# Side-chain requirements of a minibinder against a Tsi6 domain-containing protein

The target is a Tsi6 domain-containing protein from an unclassified Ideonella.

Target sequence: MTHPSPIPQALTRCLELLQTHPHSQPLQSCKAQLEYLQELVDGRRQDAQRLNEIILGVYAAREFEALDMGFAEMLYAVEDVVKTLKA

Starting binder sequence: SEEAEEEAEKELKESREFIQKFRKMMAEGDSNFDSEETMEIASELIIRLKNALKAVEGEDPKLARRIEYRMEVLKQVWAALLKRMKKQQQ

Predicted complex (target, then binder):
Amino acid sequence: MTHPSPIPQALTRCLELLQTHPHSQPLQSCKAQLEYLQELVDGRRQDAQRLNEIILGVYAAREFEALDMGFAEMLYAVEDVVKTLKA
Amino acid sequence: SEEAEEEAEKELKESREFIQKFRKMMAEGDSNFDSEETMEIASELIIRLKNALKAVEGEDPKLARRIEYRMEVLKQVWAALLKRMKKQQQ
């Protein structure tokens, strides 16, 4: 069974949440991190050292489980991808 | 087991409530708040989450992952409290 790729799935949801919370610093930070990851995976960026700056799982646990559990789970799944990219 | 998962969800809820209370108190500048006592509570919650993690990690990897990140947030709270306590001793 095919699963959606977690990075674009999370980015889509992040952009939806930004429509109702346009000034949310946590959501803006998640958007920037997800955009970086998508560009890196697509080969449009080469600066993989910034993978160490990714904190999406902490944002999920601190900010988003109460607001949108589905988004929090997407961020945890993206963190699994980050772990494989760092390996 | 269902019982281990229910206990883990309880611990996740309680630690989230503690974190939200801590962040509110820090944002409002609450001067009545005891840093050392709050560090002890954060340490207790980390221990309780570690026990909950052991109970579920072999059977519910998504729940285990949530617990691990919650513990990381609590460690950040603990570090912030330590910094605050050192400033208060000056």

All structures and changes in binding described here are computed predictions, not measurements.

## The arginines of helices 1 and 3

In the first round, R65Y likely makes the binder much looser than the starting design. The binder's Arg65, on helix 3, lies against the target's Tyr76 and forms a salt bridge with its Asp80. Tyrosine cannot supply that positive charge, which may explain why the variant has no reliable placement on the target.

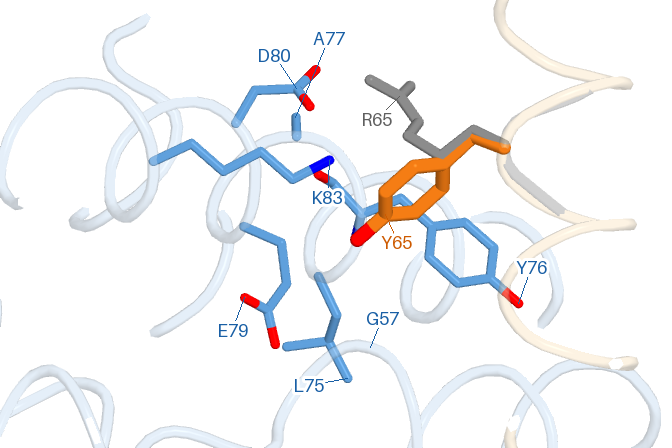
R65Y overlaid on the earlier pose, with the old side chain in gray, the new one in orange, and target residues including Tyr76 and Asp80 in blue. Here and below, any dashes link polar atoms that lie close in one sampled model; a bond that most other predictions lack is treated as absent in the text.

Predicted affinity after R23L, in round 2, is reduced. On binder helix 1, Arg23 pairs with the target's Glu63 while resting against the like-charged Arg62. Leucine removes both attraction and repulsion, and in this background the lost salt bridge seems to matter more, although the new contacts are uncertain.

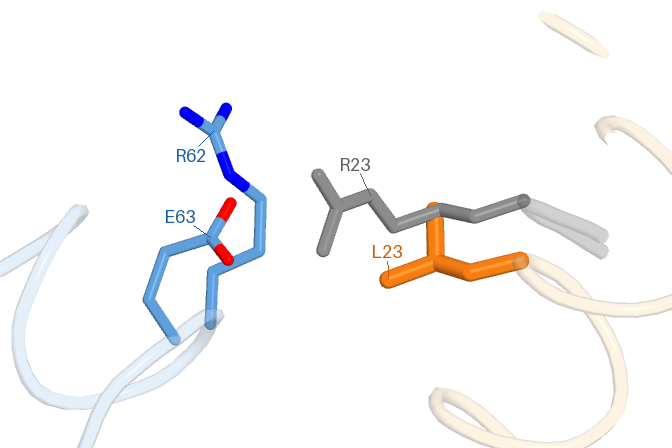
R23L beside target residues Arg62 and Glu63.

For the R23A/K62R/Y69F/Q76M variant of round 3, we would expect far weaker binding than for the starting design. The mutations remove the Arg23 salt bridge and alter the binder's Tyr69, which lies over the target's Gly57, Val58, Tyr76 and Glu79. Binder residues Lys62 and Gln76 have little or no contact to lose, but no single change can be blamed.

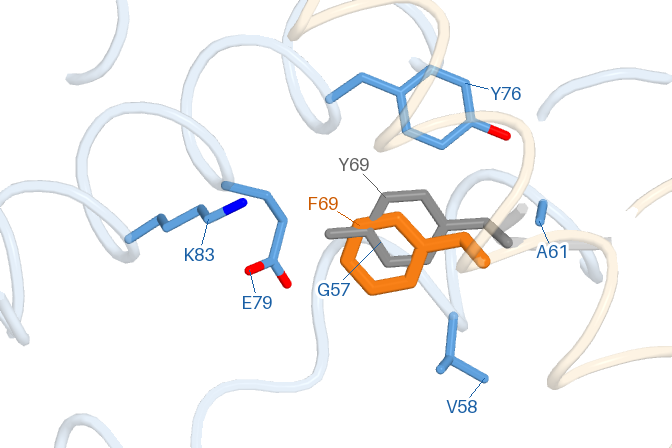
Y69F among target residues Gly57, Val58, Tyr76 and Glu79.

As a result of R66E, in round 4, computed affinity decreases sharply. Arg66 on binder helix 3 forms a salt bridge with the target's Glu65 and leans on its Met69 and Tyr76. Glutamate would set one negative charge near another, probably turning attraction into repulsion.

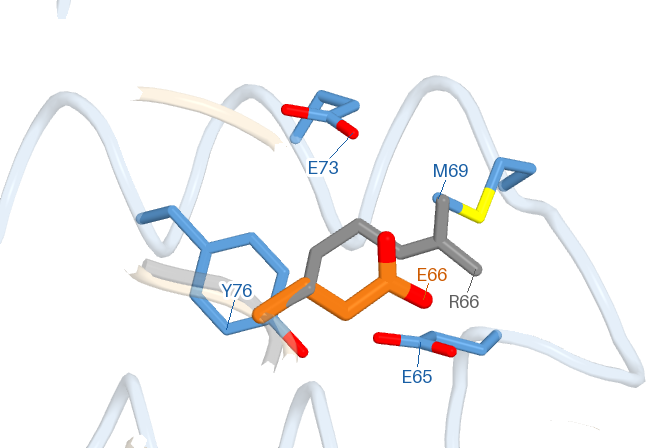
R66E overlaid on the earlier pose, near target residues Glu65, Met69 and Tyr76.

In round 5, Q20L/R23K/K62I/Q76A is predicted to compromise affinity severely. Lysine keeps the charge at binder position 23 but has less reach toward the target's Glu63. The binder's Gln20 only grazes the target's Ala66, as its Gln76 does Val58 and Arg62. These modest contacts do not readily explain so large a loss.

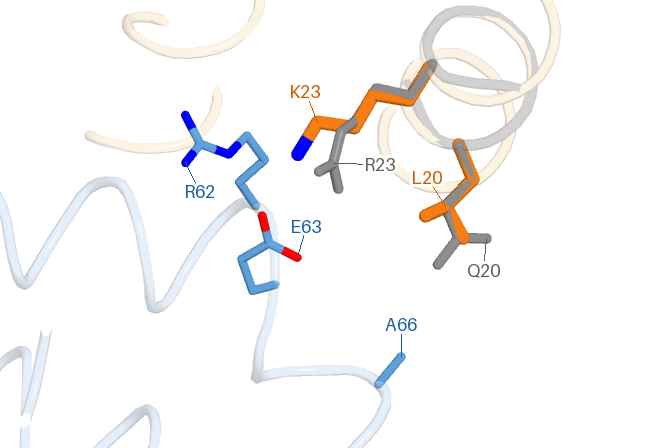
R23K and Q20L overlaid on the earlier pose, near target residues Arg62, Glu63 and Ala66.

With R66Y introduced in round 6, modelled affinity falls steeply. An aromatic ring could in principle cover the target's Met69 and Tyr76, as the arginine does, but it cannot form the salt bridge to Glu65. Bulk alone therefore appears insufficient at this position.

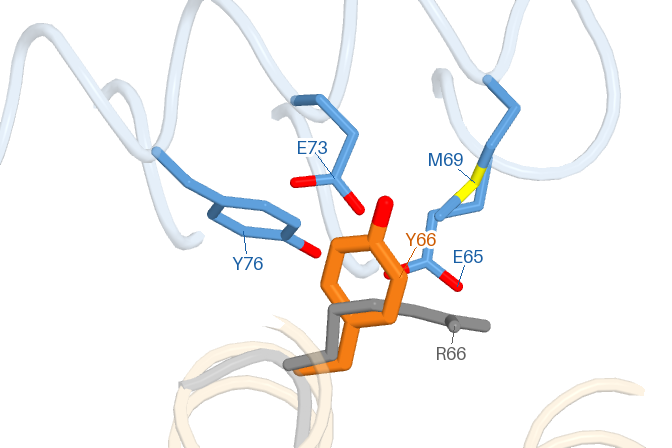
R66Y overlaid on the earlier pose, near target residues Glu65, Met69 and Tyr76.

## The surface around the target's Val58

In round 7, Y69K likely yields a much looser binder than the best design so far, still the starting sequence. The ring of binder Tyr69 covers the target's Gly57 and Val58 and meets Tyr76 and Glu79. Glycine leaves room for a broad, flat side chain, and a flexible, charged lysine presumably fills that space poorly.

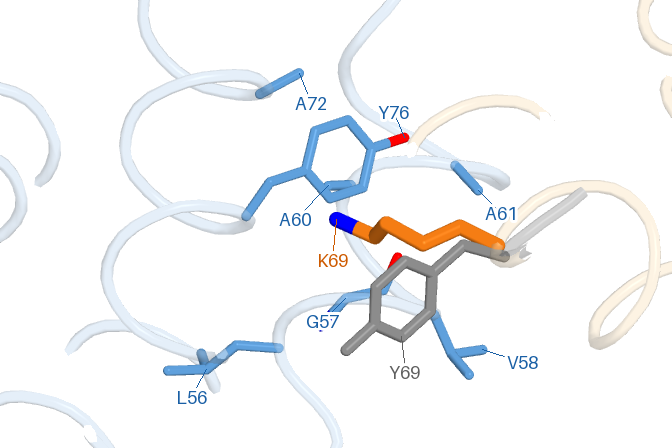
Y69K overlaid on the earlier pose, near target residues Gly57, Val58 and Tyr76.

Predicted affinity after E72W, in round 8, is greatly reduced. Glu72 on binder helix 3 touches the target's Val58 and makes no salt bridge across the interface. Although valine is a plausible partner for a hydrophobic group, the variant has no well-defined bound arrangement, and tryptophan may simply be too large.

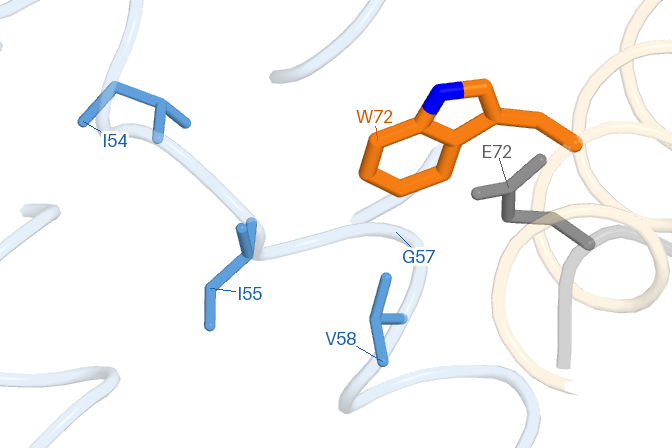
E72W beside target residues Ile54, Ile55, Gly57 and Val58.

For E72D, in round 9, we would expect much weaker binding than for the best design so far. Aspartate retains the charge but is one methylene shorter. Charge alone thus seems inadequate, and the aliphatic stem of glutamate may be what suits the target's Val58.

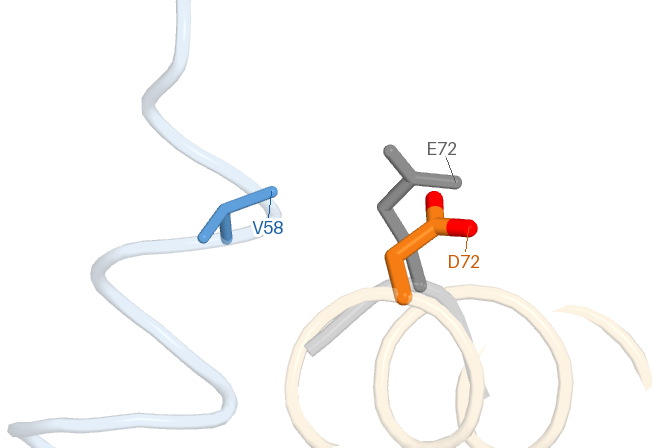
E72D beside the target's Val58.

As a result of R23L/K62L/R65Y/Y69F, in round 10, computed affinity drops substantially. This more hydrophobic set gives up the salt bridges to the target's Glu63 and Asp80. R23L and R65Y are each unfavorable alone and could account for the result, leaving the effects of the other mutations unresolved.

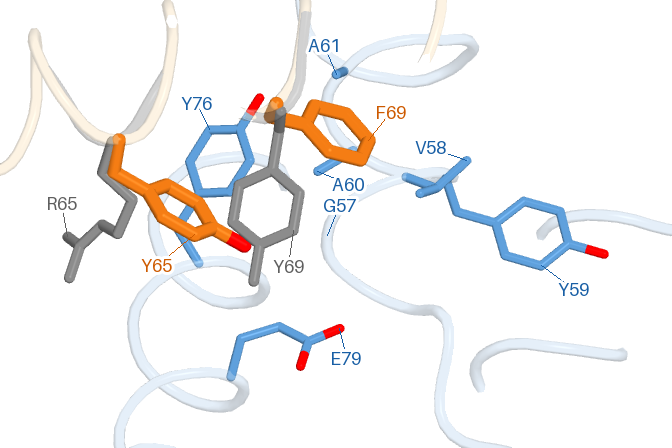
Y69F and R65Y overlaid on the earlier pose, near target residues Gly57, Val58, Tyr76 and Glu79.

## The target's acidic residues Glu65 and Asp80

In round 11, R65E/R66Q/R70D/E72K is predicted to compromise affinity heavily. The binder's Arg70 shares the target's Glu65 with Arg66 and hydrogen-bonds to the backbone of the target's Ala61. The mutations strip these arginines and Arg65 from helix 3 and reverse the charge beside the target's Val58. Placing acids opposite Glu65 and Asp80 plausibly contributes to the loss.

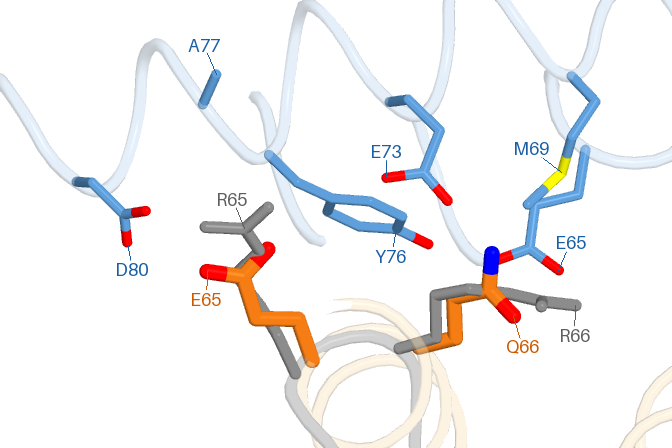
R65E and R66Q overlaid on the earlier pose, near target residues Glu65, Tyr76 and Asp80.

With R66D introduced in round 12, modelled affinity falls markedly. Aspartate probably repels the target's Glu65 and is too short to replace the arginine against Met69 and Tyr76. Together with the glutamate and tyrosine variants, it suggests that binder position 66 needs a long, positive side chain.

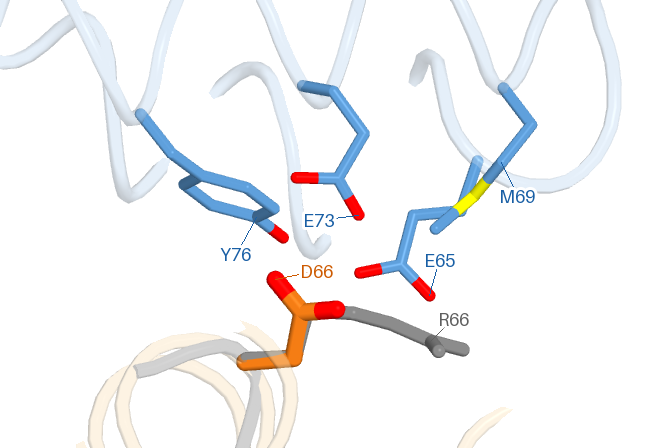
R66D overlaid on the earlier pose, near target residues Glu65, Met69 and Tyr76.

In round 13, R65Q likely makes the binder looser than the best design so far. Glutamine gives up the salt bridge to the target's Asp80 but remains flexible and able to donate hydrogen bonds. That may be why it costs less than tyrosine here, though its contacts cannot be assigned reliably.

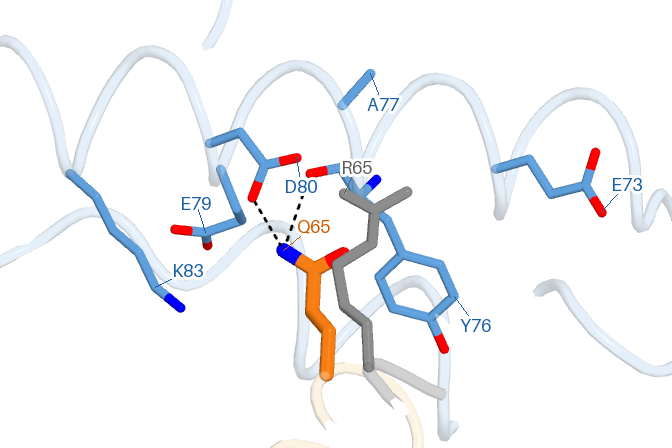
R65Q beside target residues Tyr76 and Asp80.

## The middle of helix 3 and the adjoining face of helix 1

Predicted affinity after E72N, in round 14, is reduced. Like aspartate, asparagine shortens the side chain that reaches the target's Val58. The penalty is smaller for the neutral amide, a difference the contacts do not explain.

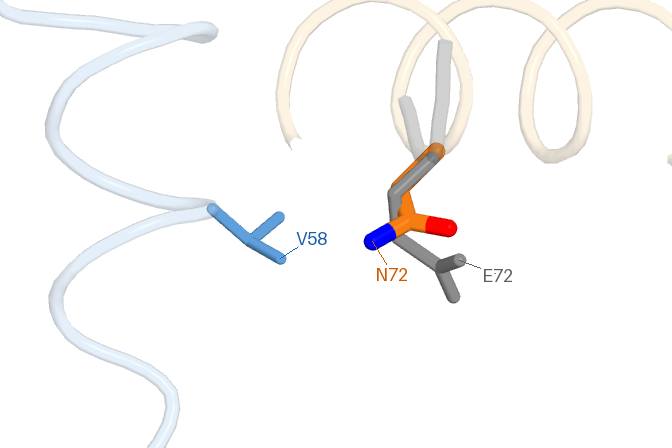
E72N beside the target's Val58.

For Y69F alone, in round 15, we would expect stronger binding than for the starting design. Phenylalanine keeps the ring's contacts with the target's Gly57, Val58, Tyr76 and Glu79. As the partners are unchanged, the reason is uncertain, but the variant may avoid the cost of partly burying a hydroxyl. The losses in rounds 3 and 10 now seem attributable to the accompanying mutations. Y69F is carried forward.

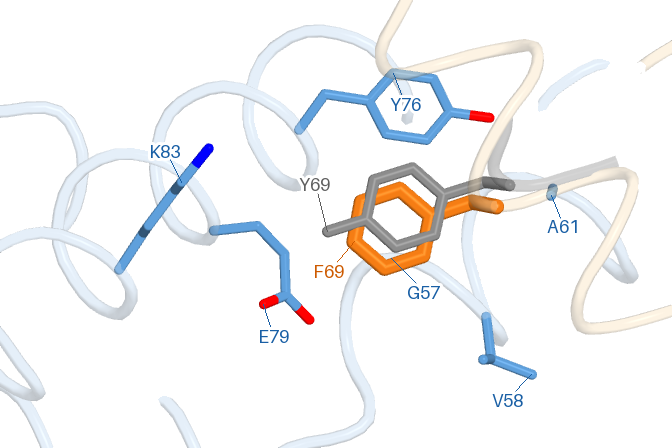
Y69F among target residues Gly57, Val58, Tyr76 and Glu79.

As a result of R65N/R66K/F69L/V73A, in round 16, computed affinity decreases greatly relative to the Y69F design. Every side chain becomes smaller. The binder loses the charge facing the target's Asp80, some reach toward Glu65, the ring over Gly57, and part of the valine that touches Val58, Ala61 and Arg62. These effects cannot be separated, and the set is not retained.

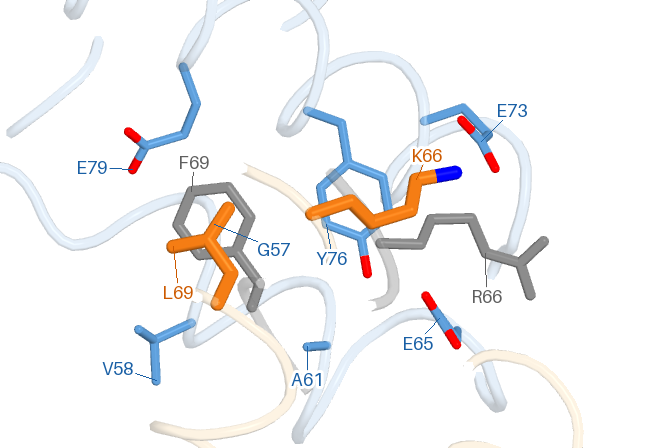
F69L and R66K near target residues Gly57, Val58, Glu65 and Tyr76.

In round 17, R70M is predicted to boost affinity over the Y69F design. Binder position 70 trades its salt bridge with the target's Glu65 for nonpolar contact with Ala61. Elsewhere, the binder's Arg16 settles against Glu65, its Val73 loses contact with Ala61, and its Gln76 loses a hydrogen bond to the target's Arg62. Arg70 may be dispensable because the binder's Arg66 already pairs with Glu65, and methionine suits an alanine methyl group. R70M joins Y69F in the best design so far.

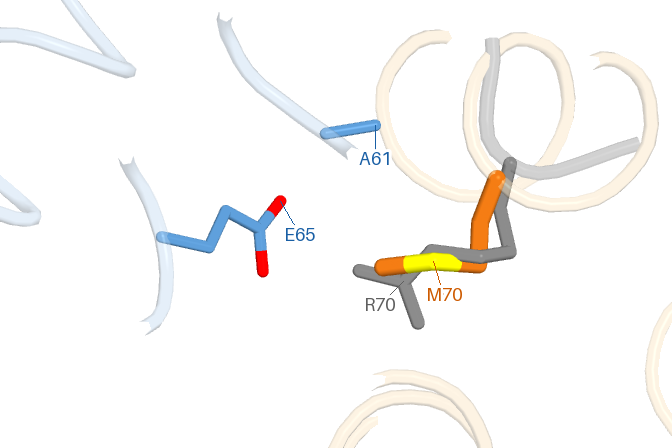
R70M beside target residues Ala61 and Glu65.

With R65Q introduced into the Y69F/R70M design in round 18, modelled affinity falls sharply. The binder's Arg65 still lies against the target's Tyr76 and pairs with Asp80, and glutamine again removes the charge. The loss is larger than in round 13, perhaps because helix 3 has already given up an arginine. Arg65 stays.

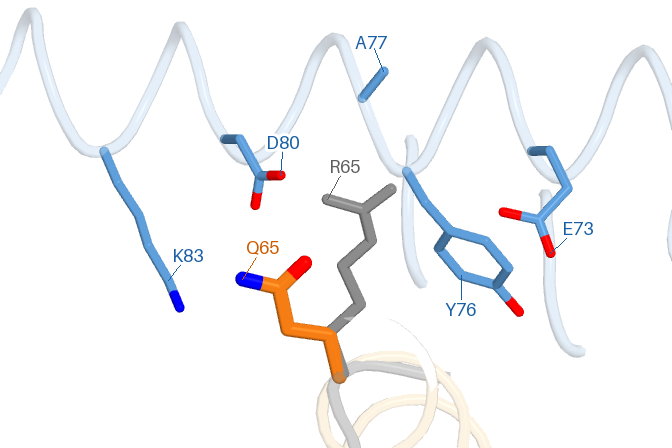
R65Q overlaid on the earlier pose, near target residues Tyr76 and Asp80.

In round 19, R16V/R23L/V73A/A80E likely makes the binder tighter than the Y69F/R70M design. On helix 1, Val16 replaces a salt bridge to the target's Glu65 with packing against Glu65 and Ala66. Leu23 gives up the salt bridge to the target's Glu63 but meets Arg62 without charge repulsion. On helix 3, Ala73 keeps contact with Arg62 and loses the target's Val58, while position 80 has no stable contact before or after.

The target's Arg62 also gains a contact with the binder's Ile19 and regains its hydrogen bond with Gln76. A better overall fit around this arginine may explain why R23L is accommodated here despite its cost in round 2, but no mutation can be credited individually. All four are kept.

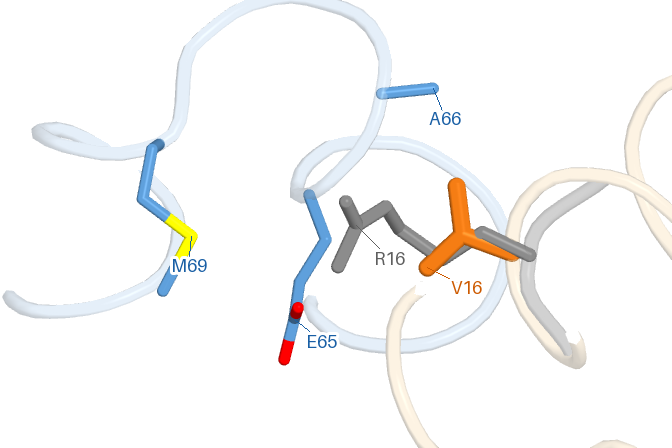
R16V beside target residues Glu65, Ala66 and Met69.

## The interface as a whole

The best design overall is R16V/R23L/Y69F/R70M/V73A/A80E. It has a confidently modelled interface and is predicted to bind far more strongly than the starting design.

Final binder sequence: SEEAEEEAEKELKESVEFIQKFLKMMAEGDSNFDSEETMEIASELIIRLKNALKAVEGEDPKLARRIEFMMEALKQVWAELLKRMKKQQQ

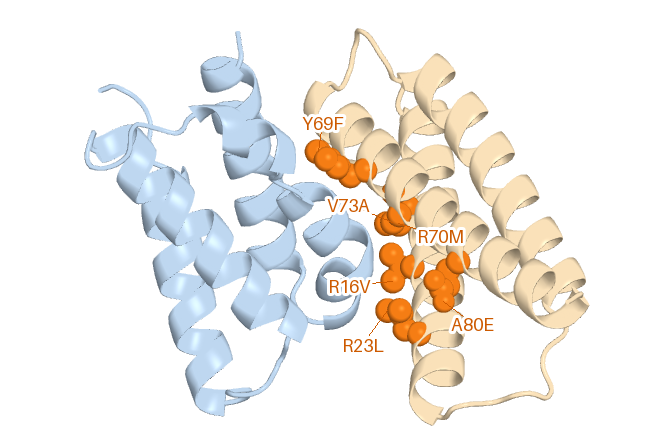
The final complex, with the target in pale blue, the binder in pale orange, and side chains that differ from the start as orange spheres.

The predictions favor a binder anchored by helix 3, with arginines at positions 65 and 66 that pair with the target's Asp80 and Glu65 and lie against its Tyr76. Binder position 69 is best served by phenylalanine over the target's Gly57 and Val58, position 70 by methionine against Ala61, and position 72 by glutamate beside Val58. Around the target's Arg62 and Ala66, they favor an uncharged, largely nonpolar surface made of the binder's Val16, Ile19, Leu23 and Ala73, with hydrogen bonds from Gln20 and Gln76, although this arrangement is supported only as a group.

The changes to avoid, by the same predictions, are neutral or acidic residues at binder positions 65 and 66, lysine in place of the ring at 69, shorter or much bulkier side chains at 72, and leucine at 23 without accompanying changes.